Nanobody replacements against a Woeseia Xcc1710-like domain-containing protein

Target, the Xcc1710-like domain-containing protein: MKFTRDNHTHLSIRRIERGALTIGEETFTESIALTSDTLLRDWPELAVDQLDLNALQRLLDEKPEVIVLGTGWQHQFAPRELMFDLARRGIGLETMDTPAACRTFNILVGEGRRPAALLLID

Starting binder, a nanobody (VHH): QVQLVETGGGLVQAGGSLRLSCAASGNISSIKETGWFRQAPGKQRELVAAISSDGSPDYADSVKGRFTISRDNTKGSVYLQMNSLKPEDTAVYYCAAVVALPGGTEKIYWGRGTQVTVSS

A model of the two together, with the target as the first chain:
């Protein structure tokens, strides 16, 4: 991660291409997660329909108000139980395809909110 | 954890010079890049200069040729030499560091800031 000259002090997704995302000055072709100030690399392969709290623990440690889940270039559904588990912790879950998740993350951070995004790249 | 403390701010006349210092403590061997940002009242915080762990500097266009960022590899301290200061350089200056953490995590840490005021 390198500091950018875009007059932003937070991480944002700058380019969205099929199979690749550019965050700051770095391009990612494998799944990646982030908050406004934290980049989370090295994700195992994740089956969206089998996600649970353990799979998201690294995001939960950042204490987000909402998790934005990008399910890849095709929308997939997260388990309903995961949504209930997060809601019990006061954390929202917004599930969408990865391009939409990138745009949603950027909007939320730009509004001063505290999202964490998990962005699958398939 | 990394803590950053800025020093060296103050009041200076236009055309003058100041040297800012950023002292890091904690797990400083994991710092990958250190930068200086500034925020004037009513404006967004902006990058001024950054230096990577390999010593490569980068500068905002507005300060290029006037400001120099450097690092003391022995102490891990980072400095911003500010020459030919202008009233528009007036801001709170913040040190920030990109830190590599276990498990493929990278995190940005911020100092509390130091005031620089350039009088005409």
């Amino acid at each position: 991660m390198k500091f950018t000259r875009d007059n932003h002090t937070h991480l944002s997704i700058r380019r969205i291409e099929r199979g690749a995302l550019t965050i700051g000055e770095e391009t990612f072709t494998e799944s990646i997660a982030l908050t406004s100030d934290t980049l989370l690399r090295d994700w195992p392969e994740l089956a969206v329909d089998q996600l649970d709290l353990n799979a998201l623990q690294r995001l939960l440690d950042e204490k987000p108000e909402v998790i934005v889940l990008g399910t890849g270039w095709q929308h997939q559904f997260a388990p309903r139980e995961l949504m209930f588990d997060l809601a019990r912790r006061g954390i929202g879950l917004e599930t969408m395809d990865t391009p939409a998740a990138c745009r949603t993350f950027n909007i939320l951070v730009g509004e001063g909110r505290r999202p964490a995004a998990l962005l699958l790249i398939d | 954890q990394v803590q950053l403390v800025e020093t060296g701010g103050g009041l200076v006349q236009a055309g003058g010079s100041l040297r800012l210092s950023c002292a890091a403590s904690g797990n400083i061997s994991s710092i990958k890049e250190t930068g200086w940002f500034r925020q004037a009242p009513g404006k967004q915080r902006e990058l001024v200069a950054a230096i990577s762990s390999d010593g490569s500097p980068d500068y905002a266009d507005s300060v290029k040729g006037r400001f120099t960022i450097s690092r003391d590899n022995t102490k891990g301290s980072v400095y911003l030499q500010m020459n030919s200061l202008k009233p528009e350089d007036t801001a709170v200056y913040y040190c920030a560091a990109v830190v590599a953490l276990p498990g493929g995590t990278e995190k940005i840490y911020w100092g509390r800031g130091t005031q620089v005021t350039v009088s005409s």

The site spans the target's N-terminal residues, a strand and its flanking loop residues from Asp37 to Asp42, and helical Arg58 and Glu62. Numbering is sequential along each chain and follows no antibody scheme. All structures and binding effects are computed, not measured, and may be mistaken. Every replacement is in the binder, and the running best begins as the starting sequence.

1. What is the predicted net effect on binding of Glu106Trp + Lys107Tyr, both in CDR3? Result: A large net loss. In the starting design, Glu106 forms a salt bridge with target Arg41 and hydrogen bonds to the backbone of target Met1. Lys107 pairs with target Asp37 and Glu62 and hydrogen bonds to Thr38. Neutral aromatics cannot supply those charges, a plausible reason why the mutant has no reliable pose.

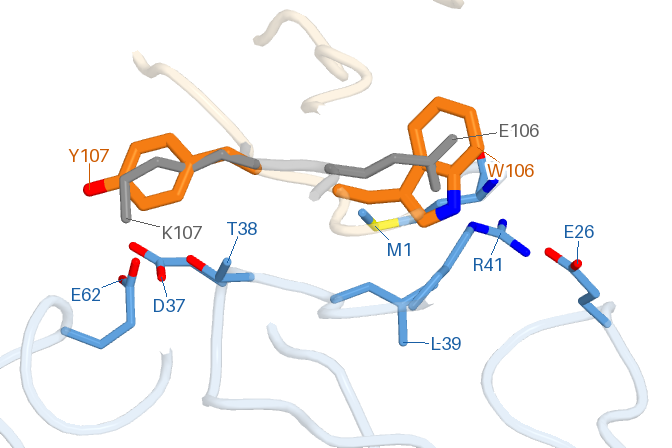
Glu106Trp + Lys107Tyr laid onto the earlier pose near target Met1, Asp37, Arg41 and Glu62, with old side chains gray, new ones orange and target residues blue. Dashes in these pictures mark polar contacts in a single prediction; the text goes by what most predictions agree on, which may be fewer bonds.

2. I need a binder at least as good as the running best. Is Thr105Glu + Glu106Trp, in CDR3, expected to clear that bar? Result: No, it falls far short. Thr105 originally rests against target Leu40, a nonpolar partner unlikely to suit glutamate, and position 106 again loses its charge. With no dependable pose, the two effects cannot be separated.

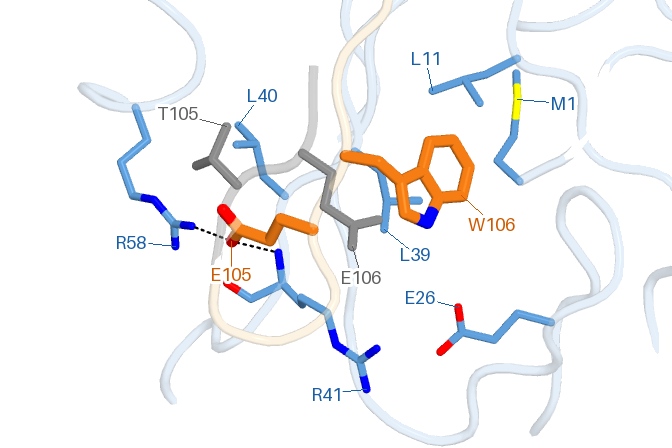
Thr105Glu + Glu106Trp with target Met1, Leu39, Leu40 and Arg41.

3. Is Tyr59Phe + Lys107Phe, in CDR2 and CDR3, predicted to make this binder stickier? Result: No, much less sticky. The mutant cannot be placed with confidence. Tyr59 only grazes target Arg5, so the likelier cause is the loss of Lys107's charge beside the target's acidic Asp37 and Glu62.

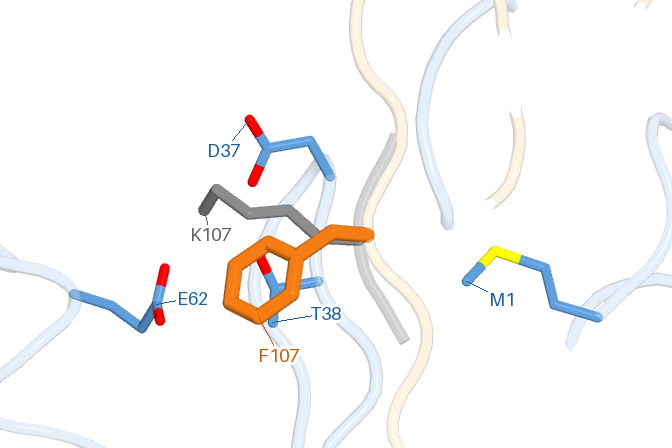
Lys107Phe laid onto the earlier pose near target Asp37, Thr38 and Glu62.

4. For Tyr59Trp + Gly104Arg, in CDR2 and CDR3, which way does predicted binding move? Result: Upward; binding improves. Arg104 keeps glycine's backbone hydrogen bond with target Arg41, packs against Arg41 and Asp42, and forms a salt bridge with Asp42. These additions may outweigh the nearby positive charge of Arg41 and the contacts lost between binder Phe37 and target Thr9, and binder Thr105 and target Leu40. Trp59 remains peripheral. Both replacements enter the running best.

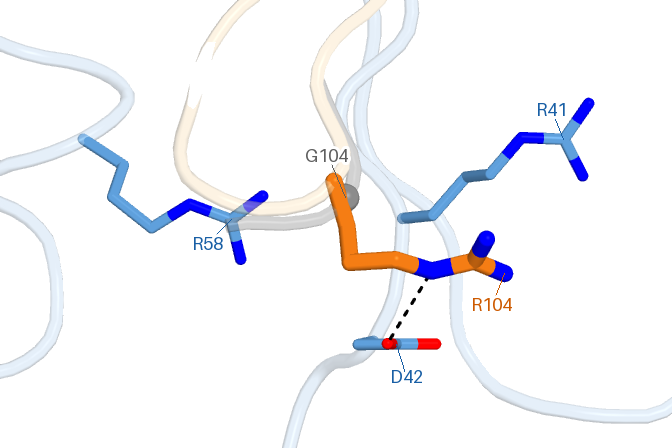
Gly104Arg with target Arg41, Asp42 and Arg58.

5. Is predicted binding impaired by Ala96Ser + Val98Ile, in CDR3? Result: Not at all; it is enhanced. Ser96 lies against target Phe3, as alanine does. Ile98 retains valine's contacts with target Met1 and Phe3 and also reaches Lys2, suggesting a fuller fit, though the pair shares the credit. Binder Phe37 regains target Thr9, while binder Glu33 and Ile108 lose their packing against target Lys2 and Phe3, respectively. Both replacements are kept.

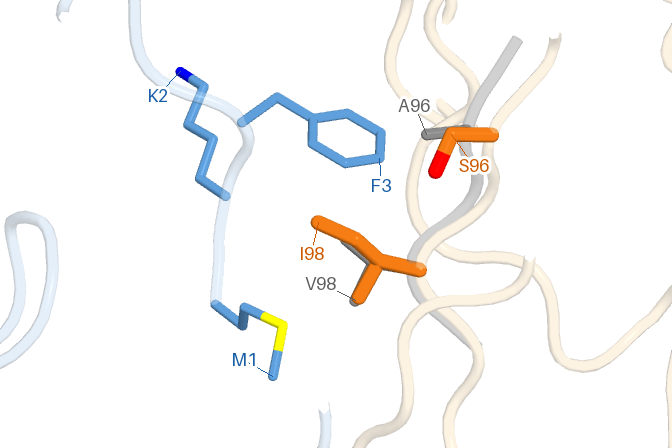
Ala96Ser + Val98Ile with target Met1, Lys2 and Phe3.

6. What is the predicted net effect of Ala50Pro + Trp59Tyr, in CDR2? Result: A net gain. Pro50 takes over alanine's contact with target Phe3, and its ring may offer more nonpolar surface. The restored Tyr59 still only brushes target Arg5. Binder Leu47 and Ile108 gain target Thr4 and Leu11, respectively, although binder Phe37 loses target Thr9 and binder Lys64 nears the like-charged target Arg5. The contacts point to no single cause. This mutant becomes the running best.

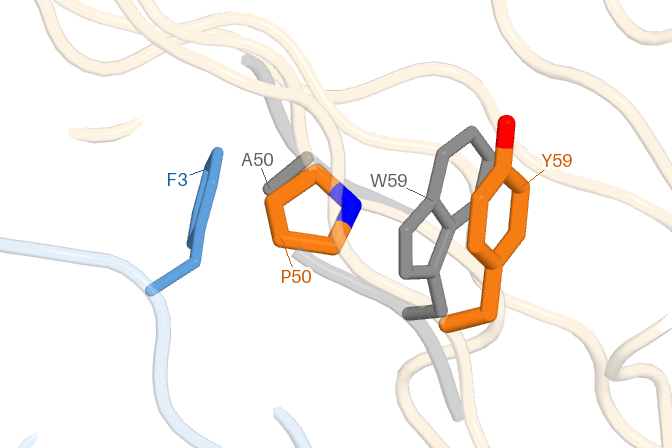
Ala50Pro + Trp59Tyr with target Phe3.

7. Is Gly103Ser, in CDR3, expected at least to match the running best? Result: Yes, and to surpass it. Serine preserves the hydrogen bond from the binder's backbone to target Arg58, and nearby binder Thr105 now hydrogen bonds to Arg58 too. Being less flexible than glycine, serine may settle the loop into a shape that permits this. Ser103 is carried forward.

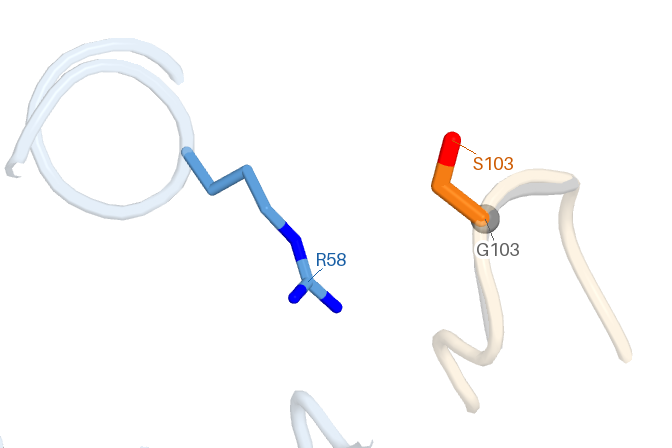
Gly103Ser with target Arg58.

8. Does Ile98Tyr, in CDR3, make the binder stickier in the prediction? Result: No, much less sticky. Tyrosine touches the same target residues, Met1, Lys2 and Phe3. Further along the loop, binder Thr105 trades its hydrogen bond to target Arg58 for packing against Leu40, and binder Glu106 gains packing against target Leu39. These changes hardly explain so large a loss, but a site that accepts valine and isoleucine may be too tight for an aromatic ring.

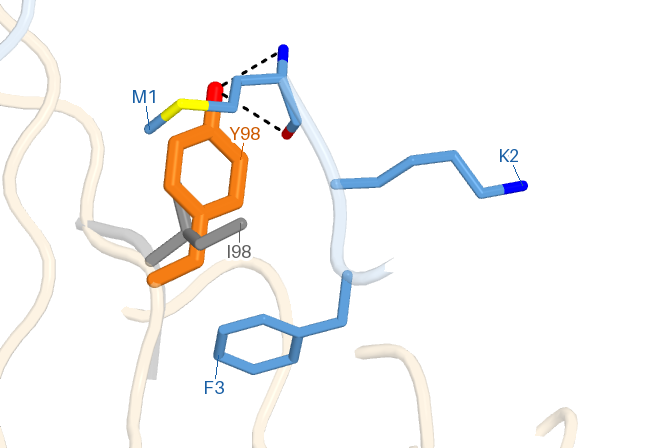
Ile98Tyr with target Met1, Lys2 and Phe3.

9. For Ser103Pro + Thr105Met, in CDR3, what is the direction of any predicted change? Result: Downward; binding deteriorates. Pro103 keeps the backbone hydrogen bond to target Arg58. Met105 lacks threonine's hydroxyl, gives up its bond to Arg58 and lies against target Thr38 and Leu40 instead. Binder Arg45 gains a backbone hydrogen bond with target His8. The new contacts may not repay the lost bond, or proline may constrain the loop unfavorably.

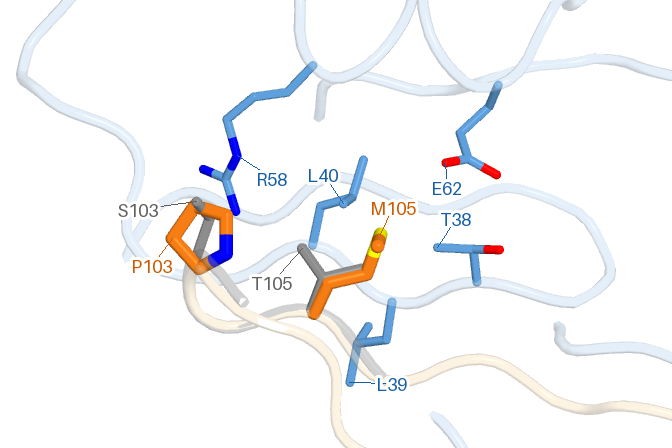
Ser103Pro + Thr105Met with target Thr38, Leu40 and Arg58.

10. Is binding predicted to be impaired by Glu33Tyr + Thr105Tyr, in CDR1 and CDR3? Result: Yes, severely. In the running best, Glu33 packs against target Phe3 and hydrogen bonds to its backbone, while Thr105 bonds to target Arg58. A bulky ring could disrupt either arrangement, but the mutant yields no trustworthy pose to show which.

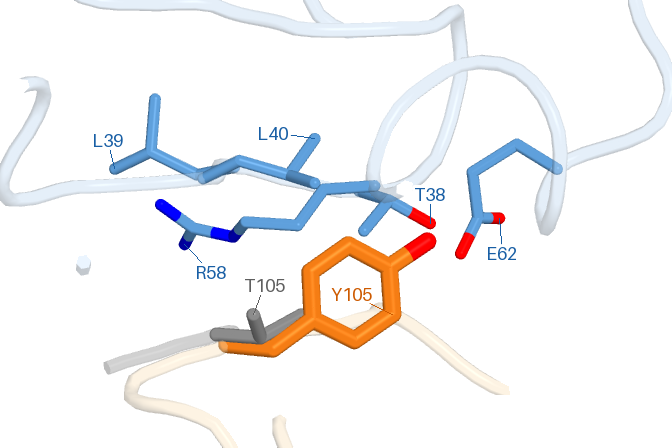
Thr105Tyr laid onto the earlier pose near target Thr38, Leu40 and Arg58.

11. What net effect is predicted for Glu106Ser + Ile108His, in CDR3? Result: A large net loss. Serine is short and uncharged, so it cannot reproduce the salt bridge to target Arg41. Ile108 sits against target Met1 and Leu11, nonpolar neighbors that probably suit histidine less well. The mutant's placement is too uncertain to assign new contacts.

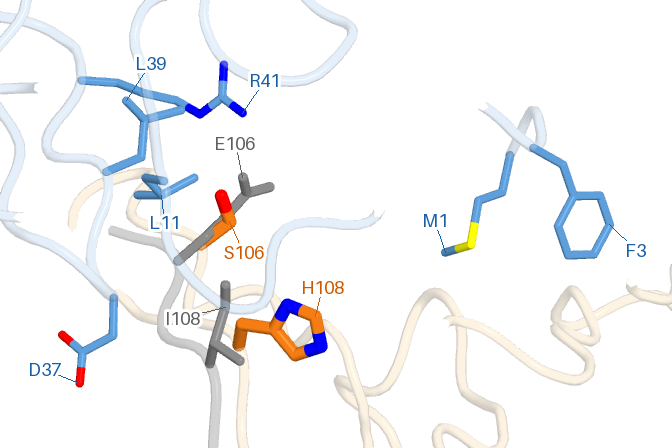
Glu106Ser + Ile108His with target Met1, Leu11 and Arg41.

12. Is Asp58His + Lys107Ser, in CDR2 and CDR3, expected to be at least as good as the running best? Result: No, it falls far short. The pair removes the charges behind Asp58's salt bridge to target Arg5 and Lys107's to target Asp37 and Glu62. No convincing pose emerges, and either loss could be responsible.

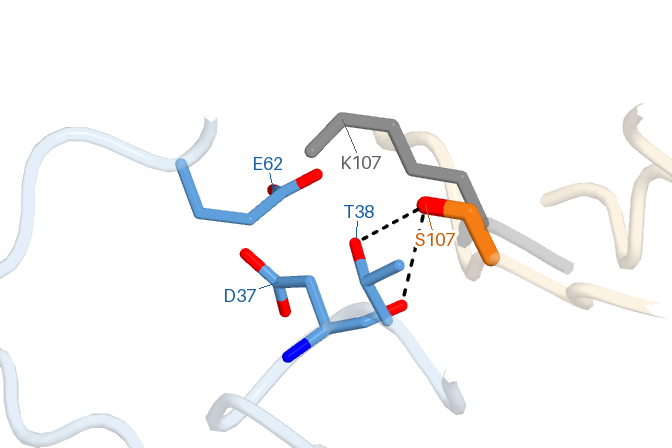
Lys107Ser with target Asp37, Thr38 and Glu62.

13. Is Glu106Ser + Ile108Tyr, in CDR3, predicted to make the binder stickier? Result: No, much less sticky. Tyrosine offers target Met1 and Leu11 a larger ring than histidine, yet the pose is again unreliable. Because this mutant and mutant 11 both lack Glu106, neither reveals what position 108 tolerates alone.

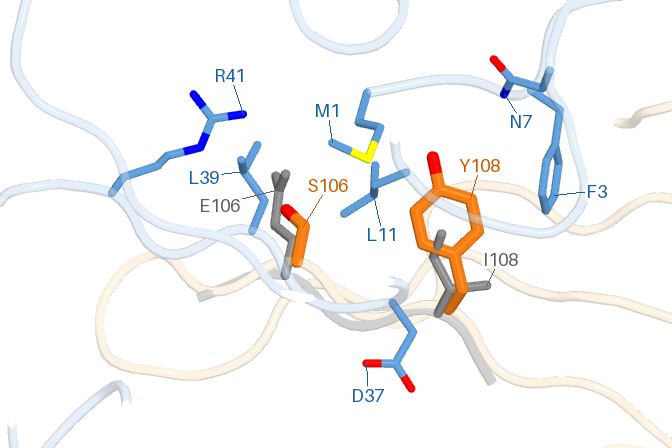
Glu106Ser + Ile108Tyr with target Met1, Leu11 and Arg41.

14. Which way does predicted binding move with Glu33Asn + Glu106Leu, in CDR1 and CDR3? Result: Sharply downward. Leu106 keeps the backbone hydrogen bond with target Leu39 and packs against it, but loses Met1 and Arg41. The pose shifts: Asn33 leaves target Phe3 for Glu25, and binder Phe37 moves from Phe3 to target His8, Thr9 and His10. The two glutamates together appear to help hold the binder in register.

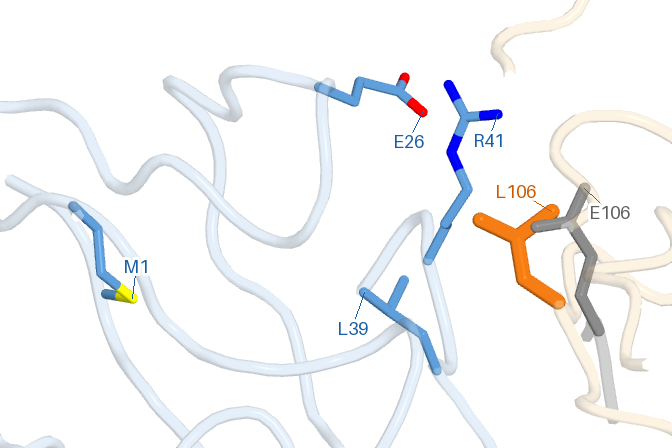
Glu106Leu with target Met1, Leu39 and Arg41.

15. Does Arg104Gly + Glu106Gln, in CDR3, impair predicted binding? Result: Yes, greatly. Gly104 keeps the backbone bond with target Arg41 but loses the salt bridge to Asp42. Gln106 still touches target Met1, but no longer bonds to its backbone, and offers Arg41 only a neutral hydrogen bond. Binder Thr105 also loses target Arg58. Since glutamine closely matches glutamate in shape, charge may matter at 106, though the change at 104 confounds the comparison.

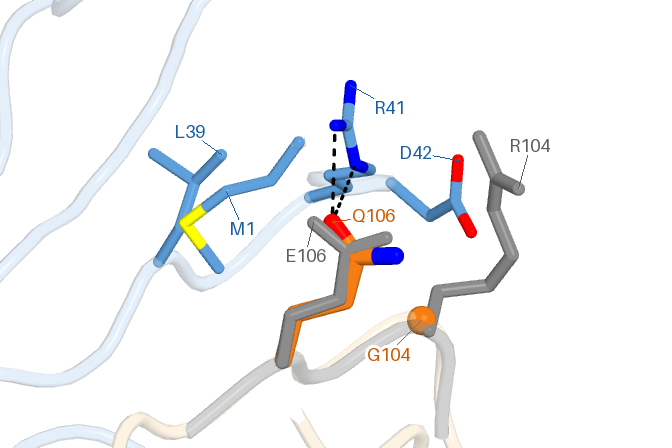
Arg104Gly + Glu106Gln with target Met1, Arg41 and Asp42.

16. What is the predicted net effect of Gly35Ser + Arg104Pro, in CDR1 and CDR3? Result: A large net loss. Ser35 presses against target Phe3, which glycine only skims, and binder Pro50 loses that contact, possibly through crowding. Pro104 retains the backbone bond with target Arg41 and the packing against Arg41 and Asp42, and adds a backbone bond to Arg58, but cannot form the Asp42 salt bridge. Either replacement could account for the drop.

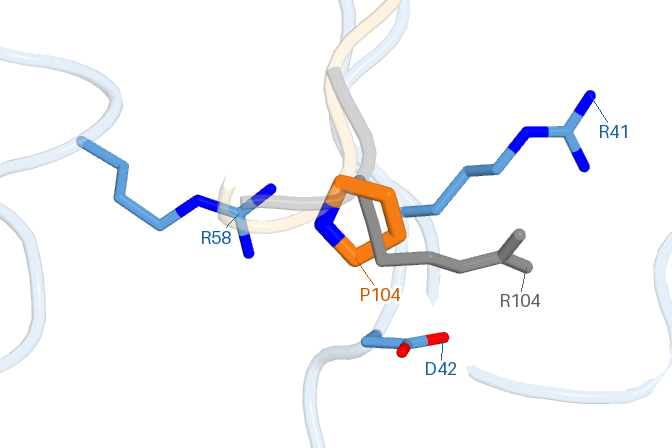
Arg104Pro with target Arg41, Asp42 and Arg58.

The best design overall is mutant 7, which differs from the start by Ala50Pro + Ala96Ser + Val98Ile + Gly103Ser + Gly104Arg. It is predicted to bind far better than the start, with a confidently modelled interface.

Final sequence: QVQLVETGGGLVQAGGSLRLSCAASGNISSIKETGWFRQAPGKQRELVAPISSDGSPDYADSVKGRFTISRDNTKGSVYLQMNSLKPEDTAVYYCSAIVALPSRTEKIYWGRGTQVTVSS

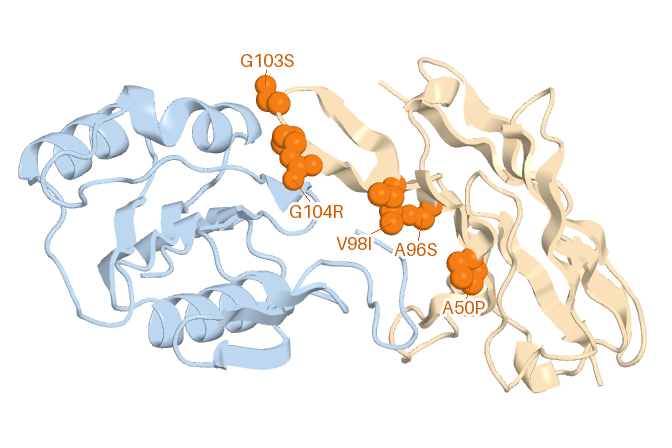
The whole final complex, with the target pale blue, the binder pale orange and side chains that differ from the start as orange spheres.

For this target, the predictions favor close packing around its N-terminus. Target Phe3 is surrounded by binder Glu33, Phe37, Leu47, Pro50, Ser96 and Ile98, with a branched aliphatic side chain preferred to tyrosine at 98. Binder Ile108 provides a nonpolar partner for target Met1 and Leu11.

They also favor a CDR3 whose backbone bonds to target Asp37, Leu39 and Arg41 while its side chains complement the local charges: Arg104 for target Asp42, Glu106 for target Arg41, and Lys107 for target Asp37 and Glu62. Small polar Ser103 and Thr105 suit the approach to target Arg58, and in CDR2, Asp58 pairs with target Arg5. The changes to avoid are neutralizing these charged positions and adding aromatic bulk at 98 or 105 to 108, although most of that evidence comes from paired replacements.